**Heavy-chain and light-chain swaps in an antibody Fv against a DUF2577 family protein**

The target was a DUF2577 family protein from Ruminococcus, possibly one domain of it. Residues are numbered sequentially along each chain.

Target sequence: MSDASSIKALFQSLIPSQLSIITARVTSASPLKCVSCNNEKLQISSGSLIVPNHLKKHTETVNFFIDNKNYKDVKMTIDSSLKVNDIVLLLYLEQKSKFLVIGKGG

Starting antibody, heavy and light chains: VH: EVQLQESGPSLVKPSQTLSLTCSVTGDSVTNDDWSWIRKFPGNKLEYMGYIDDDGDTEYHPSLKSRISITRDTSKNQYYLQLNSVTTEDTATYYCASHTGDVWGAGTTVTVSS VL: DIVLTQSPATLSVTPGDSVSLSCRASQSILYILHWYQQKSHESPRLLIKYANKLESGIPSRFSGSGSGTDFTLSINSVETEDFGMYFCQQRFDHPLTFGGGTKLEIK

This is the structural model for those sequences.
């Protein structure tokens, strides 16, 4: 590591200058669009939204046990994709000028 | 200190491809997100798009069919290609950090026959 | 697309005057608005981030205010080096957009 002033500059470059978190309602699923729960004039388009993979339709290979029988290597479709009227938490990423969908609120 | 410098042709014929280079000094092109912005005659600014630190791109929807932003990490440069230009693409082109705190000097490109 | 409307288009002033430049957004953008200055033959210079945060190295006579849809850049006691173009930019929703600019010129 360089001297103390260089170390400080490095850490400051890693810290976001500001965090902004909002609650939003999904108004369209395809393309994805949201509006702020606290301000219906605060609209966010799909190009400004980053959706993590767990909030998209995907498949898993699972094992389960029902009625004393084992079912192995069963493919299960998990569809946690965002739907109209879902409530989401959004984190504004200053570096990207985009909102990350942190998760569903309920 | 990060510095940006645009280079490329000052004159391009209609229907051709405009190609510009931004040379980055003082930081690696992979350490930040980098934008292209243009200023039309009449002082209108248009954000064209950017390339992020992972090499992924985002473009203005009106340009999406004809724009490409790429980078070359070995040369520490990133590039603008704009296909099928018309006289309406005449502008001063700037490279800039995506956050807008560092800009190149700009290069004026005229599209005419 | 979010449209930013800057007014006035041109503002003629004498050095020493205090002025305010307006930027209005077509929808709420929270506070996610930047201000830039561009003098003749220069590249744009970032003045204000996030409505009211003065960029390092910018004189304290510059300040910003507003939120939602209505934003103001204020210059307290204009100096001769302040003449030029001023642009607002929203960074709330893609595509990122600029206002049409205000020209600050000597009376």
């Amino acid at each position: 590591m360089s001297d103390a002033s260089s170390i400080k500059a490095l850490f400051q470059s890693l810290i976001p200058s500001q965090l902004s978190i909002i609650t939003a309602r999904v108004t369209s699923a395809s393309p994805l669009k949201c509006v702020s729960c606290n301000n219906e004039k605060l609209q966010i388009s799909s190009g400004s939204l980053i959706v993590p993979n767990h909030l998209k339709k995907h498949t898993e290979t699972v094992n389960f046990f029902i009625d004393n029988k084992n079912y192995k290597d069963v493919k299960m479709t998990i569809d946690s994709s965002l739907k109209v009227n879902d409530i989401v938490l959004l984190l504004y990423l200053e570096q990207k000028s985009k909102f990350l969908v942190i998760g569903k609120g309920g | 200190e990060v510095q940006l410098q645009e280079s490329g042709p000052s004159l391009v014929k209609p229907s051709q491809t405009l190609s510009l280079t931004c040379s980055v000094t003082g930081d690696s092109v992979t350490n930040d997100d980098w934008s292209w912005i243009r200023k039309f005659p009449g002082n209108k600014l248009e954000y064209m798009g950017y390339i992020d630190d992972d090499g992924d791109t985002e473009y203005h929807p009106s340009l999406k069919s004809r724009i490409s932003i790429t980078r070359d990490t070995s040369k520490n440069q990133y590039y603008l290609q704009l296909n099928s230009v018309t006289t309406e693409d005449t502008a001063t082109y700037y490279c800039a950090s995506h956050t807008g705190d560092v800009w190149g000097a700009g290069t004026t490109v005229t599209v005419s026959s | 697309d979010i449209v930013l409307t800057q007014s006035p288009a041109t503002l003629s002033v004498t050095p020493g005057d205090s002025v305010s430049l307006s930027c209005r957004a077509s929808q709420s953008i929270l506070y996610i608005l930047h201000w830039y200055q561009q003098k003749s033959h220069e590249s744009p210079r970032l003045l204000i981030k996030y409505a009211n945060k003065l960029e390092s190295g910018i004189p304290s006579r510059f300040s910003g205010s507003g939120s939602g849809t209505d934003f103001t850049l204020s210059i307290n006691s204009v100096e001769t080096e302040d003449f030029g173009m001023y642009f607002c930019q929203q960074r709330f929703d893609h595509p990122l957009t600029f206002g049409g600019g205000t020209k600050l010129e000597i009376k």

Every structure and every ranking below was computed by a structure prediction model, and none has been tested at the bench.

1. Trial 1 combined the heavy-chain swaps D33I (CDR-H1) and D53K (CDR-H2). My reading is that they probably made no real difference to affinity, and the best design so far stayed as it was. Both aspartates had formed salt bridges with the target's K96. I33 still packed against K96 but without the charge pairing, while K53 made only marginal contact with Q95. The heavy-chain D32 also lost its hydrogen bond to Q95, and H98 gained one to S97. Heavy-chain D52 kept its own salt bridge to K96, which may have softened the loss.

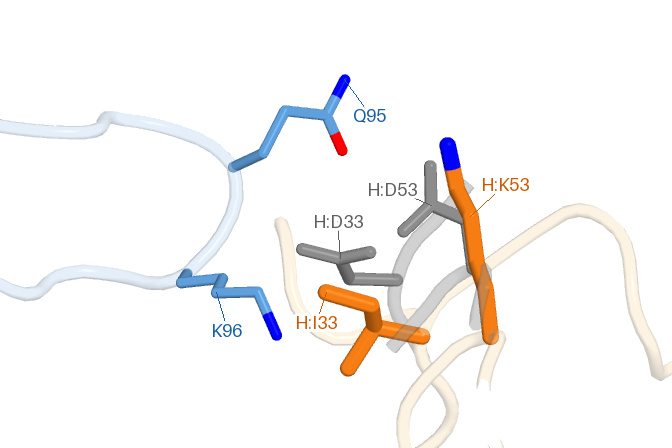
Heavy-chain D33I and D53K near the target's Q95 and K96, with old side chains in gray, new ones in orange and target residues in blue. Throughout, dashed lines are the polar contacts of just the one model drawn; a bond that most other predictions lack is treated as absent in the text.

2. Trial 2 paired heavy-chain T99D (CDR-H3) with light-chain S28D (CDR-L1). With these swaps the design was expected to do no more than match the best design so far as a binder, so neither was kept. T99 had packed on the target's Q95, and D99 held no steady contact. Light-chain S28 had touched only L42, whereas D28 also reached N39, with a hydrogen bond, and formed a backbone-to-backbone bond with K41. Contacts from heavy-chain D32, D33 and H98 to Q95 and K96 were lost. The gains on the light-chain side and the losses on the heavy-chain side may have offset each other.

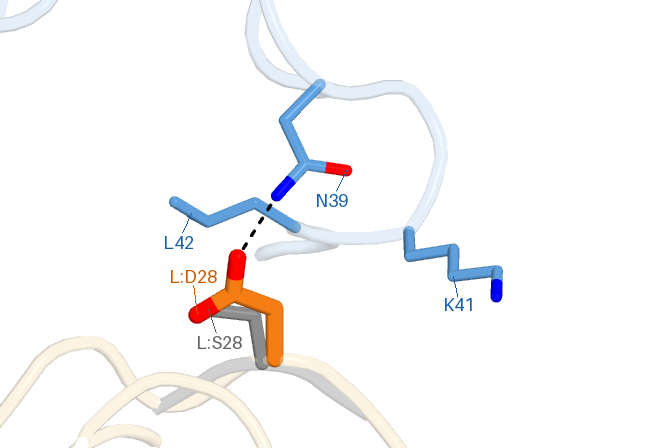
Light-chain S28D near the target's N39, K41 and L42, with the old binder laid onto the new pose.

3. Trial 3 tried heavy-chain D33L (CDR-H1) with light-chain H94Q (CDR-L3). Binding to the target held steady, per the model, and the best design so far was unchanged. L33 gave up the salt bridge to K96 but packed on both Q95 and K96. Light-chain H94 had packed on G47, S97 and K98, with backbone hydrogen bonds to S45 and S48. Q94 kept the G47 contact and the backbone bond to S48, and its side chain bonded to the backbone of S97. Glutamine is polar, like histidine, which may be why much of this contact survived.

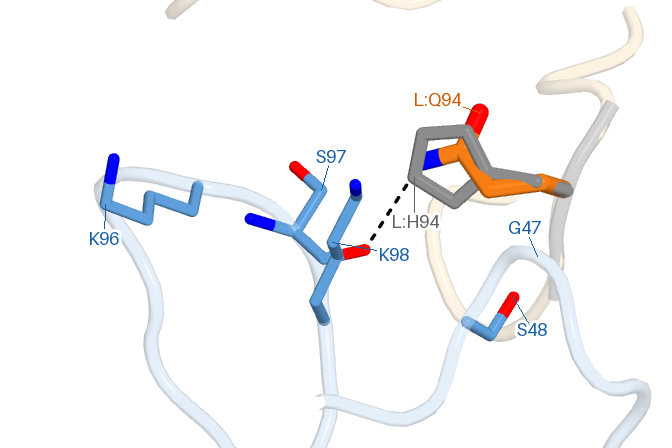
Light-chain H94Q near the target's G47, S48, K96, S97 and K98.

4. Trial 4 made two light-chain swaps in CDR-L1, L30M and I32K. My reading is a probable gain in affinity, and both swaps were carried forward into a new best design so far. L30 had packed on the target's L42 alone, and M30 packed on I22 as well. I32 had packed on Y92, and K32 kept that contact while adding a hydrogen bond to S20. Light-chain Y50 also gained a bond to the backbone of E94. A plausible reason is that the new residues kept the old contacts and added to them, though the trial cannot say which swap mattered more.

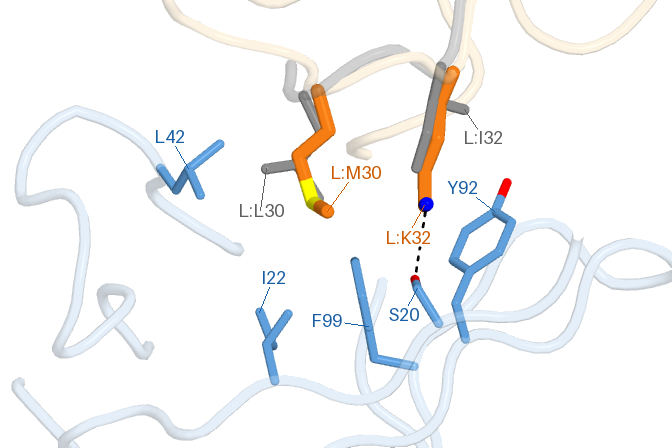
Light-chain L30M and I32K near the target's S20, I22, L42, Y92 and F99.

5. Trial 5 joined heavy-chain H98D (CDR-H3) to light-chain Y50H (CDR-L2). The best design so far was predicted to be much the stronger binder, so it was retained. H98 had packed on K96, bonded to that residue's backbone and bonded to S97, and D98 held no steady contact at all. Light-chain Y50 had packed on Y92 and E94, while H50 made only slight contact with E94. A new salt bridge between light-chain K32 and E94 did not make up for this. Histidine has a smaller ring than tyrosine, which may explain the lost packing on Y92.

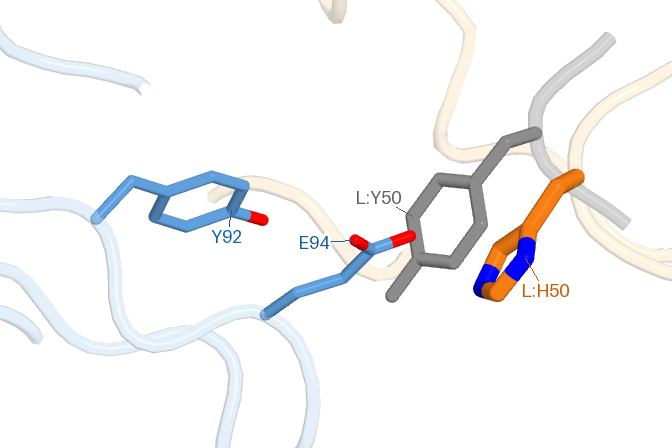
Light-chain Y50H near the target's Y92 and E94.

6. Trial 6 tested heavy-chain Y50D (CDR-H2) with light-chain F92L (CDR-L3). Binding to the target rose, per the model, and both swaps were carried forward. Y50 had packed on the target's K98, and D50 made no steady contact. Light-chain F92 had packed on L42, I44 and F99, and L92 kept L42 and F99 but let go of I44. Light-chain Q27 now packed on Q43, and S28 formed a backbone-to-backbone bond with K41. The swapped positions themselves lost contacts, so the listed contacts do not clearly explain the gain.

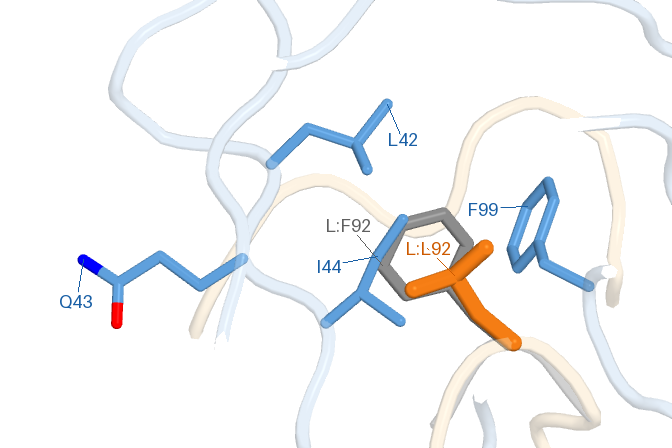
Light-chain F92L near the target's L42, Q43, I44 and F99.

7. Trial 7 changed two acidic heavy-chain residues in CDR-H2, with the swaps D52Q and E58N. My reading is that affinity was probably not altered in any real way, and the best design so far stood. D52 had formed a salt bridge with the target's K96, and Q52 replaced it with a hydrogen bond. E58 had packed on G47 and K98 and paired with the charge of K98, and N58 kept only a hydrogen bond to K98. Neutral amides can still bond to lysine, which may be why the loss of charge was tolerated.

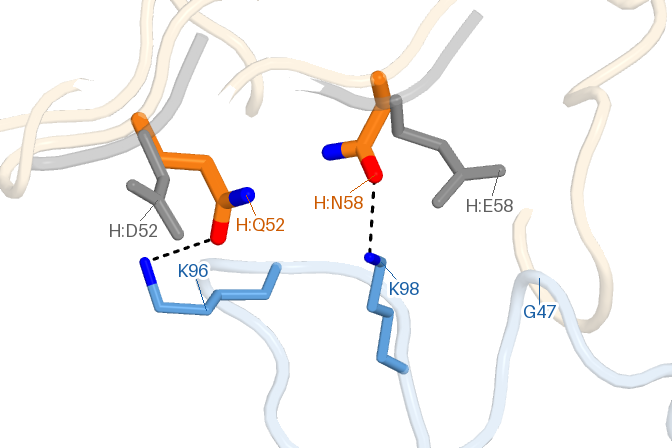
Heavy-chain E58N and D52Q near the target's G47, K96 and K98.

8. Trial 8 made two light-chain swaps, S28T (CDR-L1) and R91G (CDR-L3). As a binder of the target, the best design so far was expected to remain the better one, and neither swap was kept. T28 still packed on L42 but lost the backbone bond to K41. R91 had bonded to Y92 through its backbone and to S97 through its side chain, and G91 kept only the backbone bond. Glycine has no side chain with which to reach S97, which probably contributed. Packing by light-chain Q27 on Q43 and by M30 on I22 also disappeared.

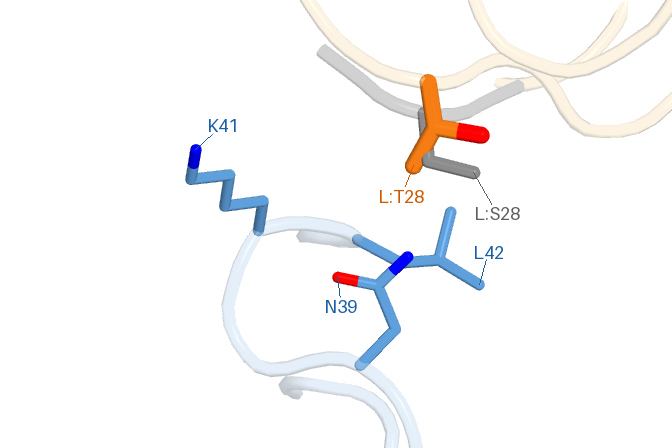
Light-chain S28T near the target's N39, K41 and L42.

9. Trial 9 tried light-chain S28Y and Y31K, both in CDR-L1. Binding to the target held steady, per the model, so the best design so far was left alone. Y28 packed on N39, K41 and L42, where S28 had packed on L42 only, and the backbone bond to K41 remained. Y31 had made little contact beyond a light touch on Q18, and K31 made none that lasted. Light-chain Q27 lost its packing on Q43. The larger tyrosine covered more of the target, but that extra contact brought no predicted benefit.

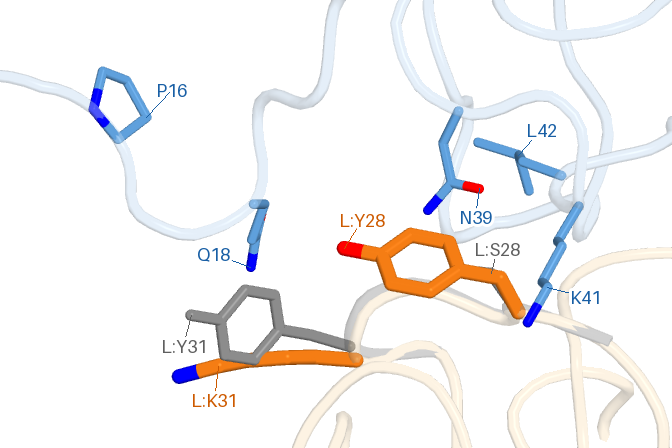
Light-chain S28Y and Y31K near the target's P16, Q18, N39, K41 and L42.

10. Trial 10 combined light-chain M30I (CDR-L1) with light-chain D93S (CDR-L3). My reading is a probable and large loss in affinity, and the best design so far was retained. I30 kept its packing on L42 but not on I22. D93 had packed on I44 and S45, bonded to the backbone of S45 and bonded to the side chains of S45 and S48. S93 kept only those last two bonds. Serine is smaller than aspartate and uncharged, which may account for the thinner contact there, although the two swaps cannot be separated.

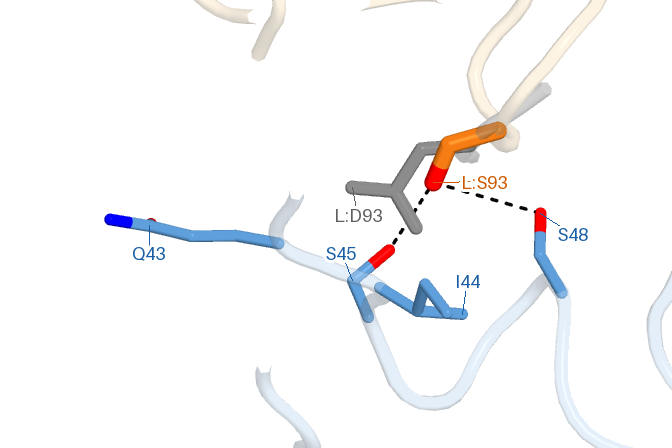
Light-chain D93S near the target's Q43, I44, S45 and S48.

11. Trial 11 tested light-chain Y50R (CDR-L2) with light-chain L92D (CDR-L3). The best design so far was predicted to outperform the variant by a wide margin, and it was kept. Y50 had packed on the target's Y92 and E94, and L92 on L42 and F99. The model did not place the variant reliably against the target, so no new contacts can be described. Putting a charged aspartate where leucine had met the nonpolar L42 and F99 is a likely part of the problem.

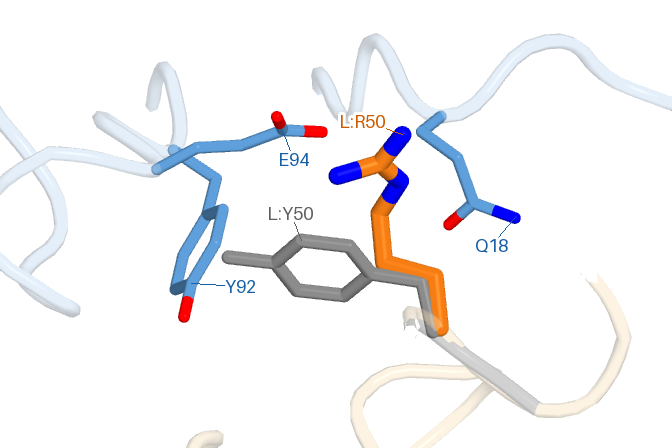
Light-chain Y50R near the target's Q18, Y92 and E94, with the variant laid onto the earlier design's pose.

12. Trial 12 paired heavy-chain T99H (CDR-H3) with light-chain Q27E (CDR-L1). Binding to the target dropped sharply, per the model, and neither swap was carried forward. T99 had packed on Q95, and H99 held no steady contact. Light-chain Q27 had packed on Q43 and bonded to its backbone, while E27 made only fleeting contact with K41 and Q43. Light-chain Y50 also stopped packing on Y92. All three positions lost contact, which fits the direction of the result without showing which loss weighed most.

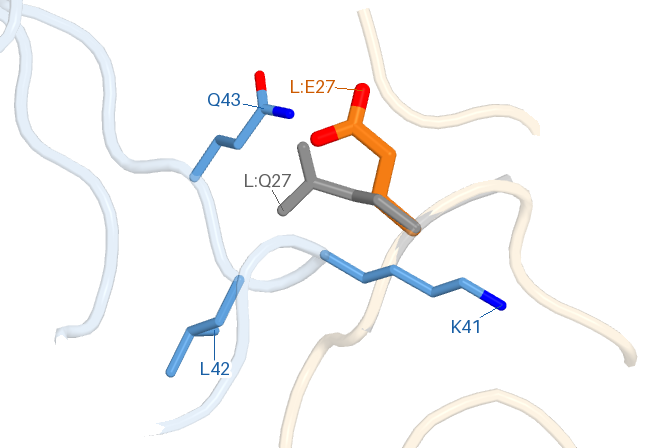
Light-chain Q27E near the target's K41, L42 and Q43.

13. Trial 13 made the light-chain swaps K53E (CDR-L2) and L92Y (CDR-L3). My reading is that affinity probably fell a long way, and the best design so far was unchanged. K53 had packed on the target's Q18, and E53 instead bonded to S17. Y92 kept the packing of L92 on L42 and F99 and added I44. Elsewhere, light-chain Q27 lost its packing on Q43 and S28 its backbone bond to K41. Those two losses may have contributed, but the contacts do not account for so large a drop.

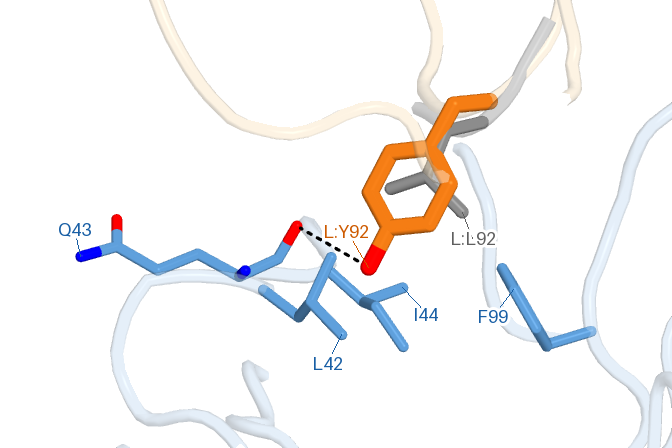
Light-chain L92Y near the target's L42, Q43, I44 and F99.

14. Trial 14 introduced two light-chain tryptophans, K32W (CDR-L1) and R91W (CDR-L3). The best design so far was expected to be far the better binder, and it was retained. K32 had bonded to S20 and packed on Y92, and R91 had bonded to Y92 through its backbone and to S97 through its side chain. The model gave no dependable placement for the variant, so its contacts are unknown. Two bulky rings in place of two long, charged side chains may simply not have fitted.

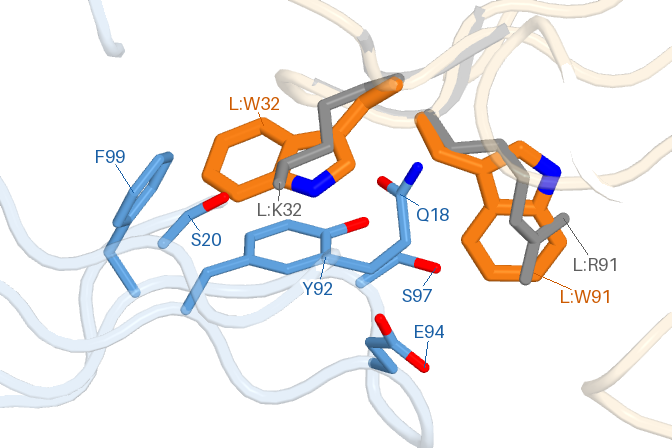
Light-chain K32W and R91W near the target's Q18, S20, Y92, E94, S97 and F99, with the variant laid onto the earlier design's pose.

15. Trial 15 joined heavy-chain D32N (CDR-H1) to light-chain S28P (CDR-L1). Binding to the target rose, per the model, and both swaps were carried forward. N32 kept the hydrogen bond that D32 had made to the target's Q95. Light-chain S28 had packed on L42 and shared a backbone-to-backbone bond with K41. P28 lost that bond but packed on both K41 and L42. Proline is more rigid and less polar than serine, which may have suited this packing, though the trial does not isolate it from D32N.

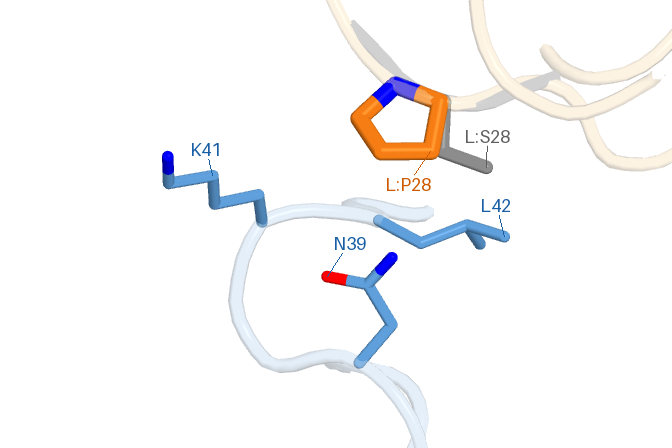
Light-chain S28P near the target's N39, K41 and L42, with the old binder laid onto the new pose.

16. Trial 16 combined heavy-chain D33W (CDR-H1) with light-chain Y50F (CDR-L2). My reading is a probable loss in affinity, and the best design so far stayed in place. D33 had formed a salt bridge with K96, and W33 packed on K96 and K98 instead. F50 packed on Y92 and E94 just as Y50 had. Heavy-chain H98 lost its hydrogen bond to S97, while light-chain R91 gained one there. The lost charge pairing with K96 may have counted, but the contacts leave the result only partly explained.

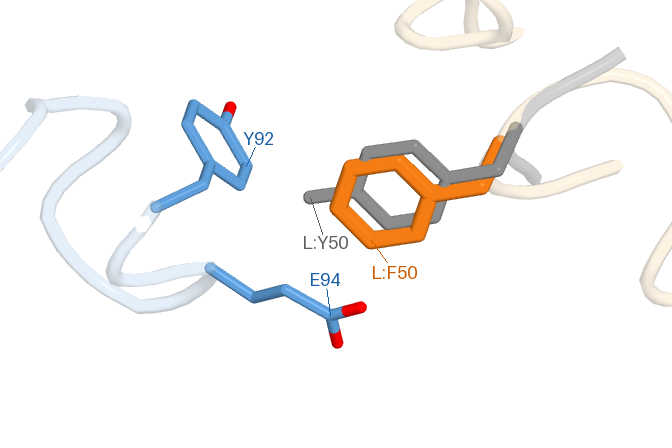
Light-chain Y50F near the target's Y92 and E94.

17. Trial 17 tried light-chain R91N and L92F, neighbors in CDR-L3. The best design so far was predicted to remain the better binder of the target, and neither swap was kept. R91 had packed on S97, and N91 bonded to Y92 and S97 while keeping the backbone bond to Y92. F92 packed on L42 and F99, as L92 had, and regained I44. Light-chain Q27 lost its packing on Q43. More contacts were listed at both swapped positions, so they do not explain the lower ranking.

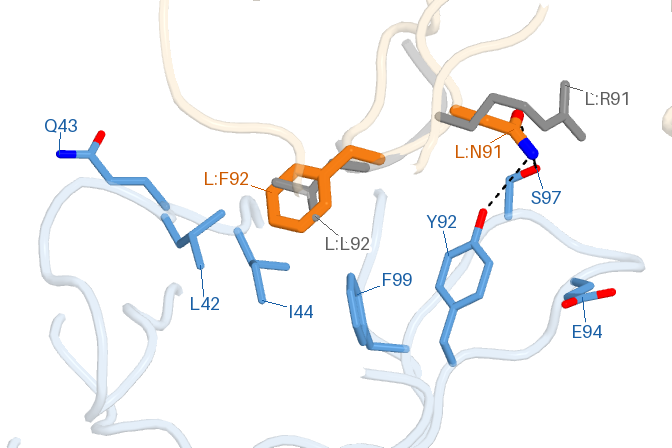
Light-chain L92F and R91N near the target's L42, Q43, I44, Y92, E94, S97 and F99.

The best design overall was the one reached in trial 15, predicted to bind far better than the starting antibody. It carried heavy-chain Y50D and D32N and light-chain L30M, I32K, F92L and S28P.

Final antibody, heavy and light chains: VH: EVQLQESGPSLVKPSQTLSLTCSVTGDSVTNNDWSWIRKFPGNKLEYMGDIDDDGDTEYHPSLKSRISITRDTSKNQYYLQLNSVTTEDTATYYCASHTGDVWGAGTTVTVSS VL: DIVLTQSPATLSVTPGDSVSLSCRASQPIMYKLHWYQQKSHESPRLLIKYANKLESGIPSRFSGSGSGTDFTLSINSVETEDFGMYFCQQRLDHPLTFGGGTKLEIK

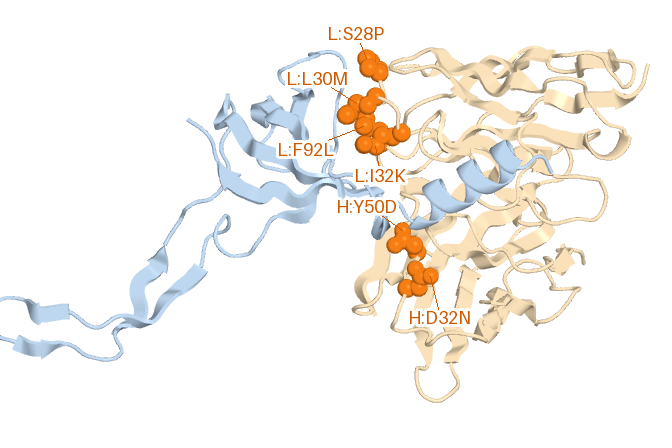
The whole final complex, with the target in pale blue, the binder in pale orange and the side chains that differ from the start as orange spheres.

Taken together, the predictions favor a binder that meets this target with two kinds of surface. Because every trial changed two residues at once, each lesson about a single position remains tentative.

On the light chain, the predictions favor a nonpolar patch against the target's I22, L42 and F99. Methionine at position 30 and leucine at 92 served it in the best design. At 92, aspartate, tyrosine and phenylalanine all came in designs that ranked lower, so extra aromatic bulk is not favored even where it adds contact. Position 28 accepted several side chains, with proline in the best design. Around this patch, the predictions favor keeping Q27, K32, Y50, R91 and D93, whose polar or aromatic side chains met Q43, S20, Y92, E94, S97 and S45. Every replacement tried at 50 and 91 came with a lower ranking. H94 looked more forgiving, since glutamine was tolerated.

On the heavy chain, the predictions favor acidic or polar residues facing the target's lysines K96 and K98. No single charge appeared essential, because D33, D52, D53 and E58 were all replaced in designs that ranked level. Tryptophan at 33 is less favored. H98 seems worth keeping for its contacts with K96 and S97, since aspartate there came with a large predicted loss.

What the predictions advise against is a charge within the nonpolar patch, tryptophan at light-chain 32 and 91, and judging a swap by its contact count alone.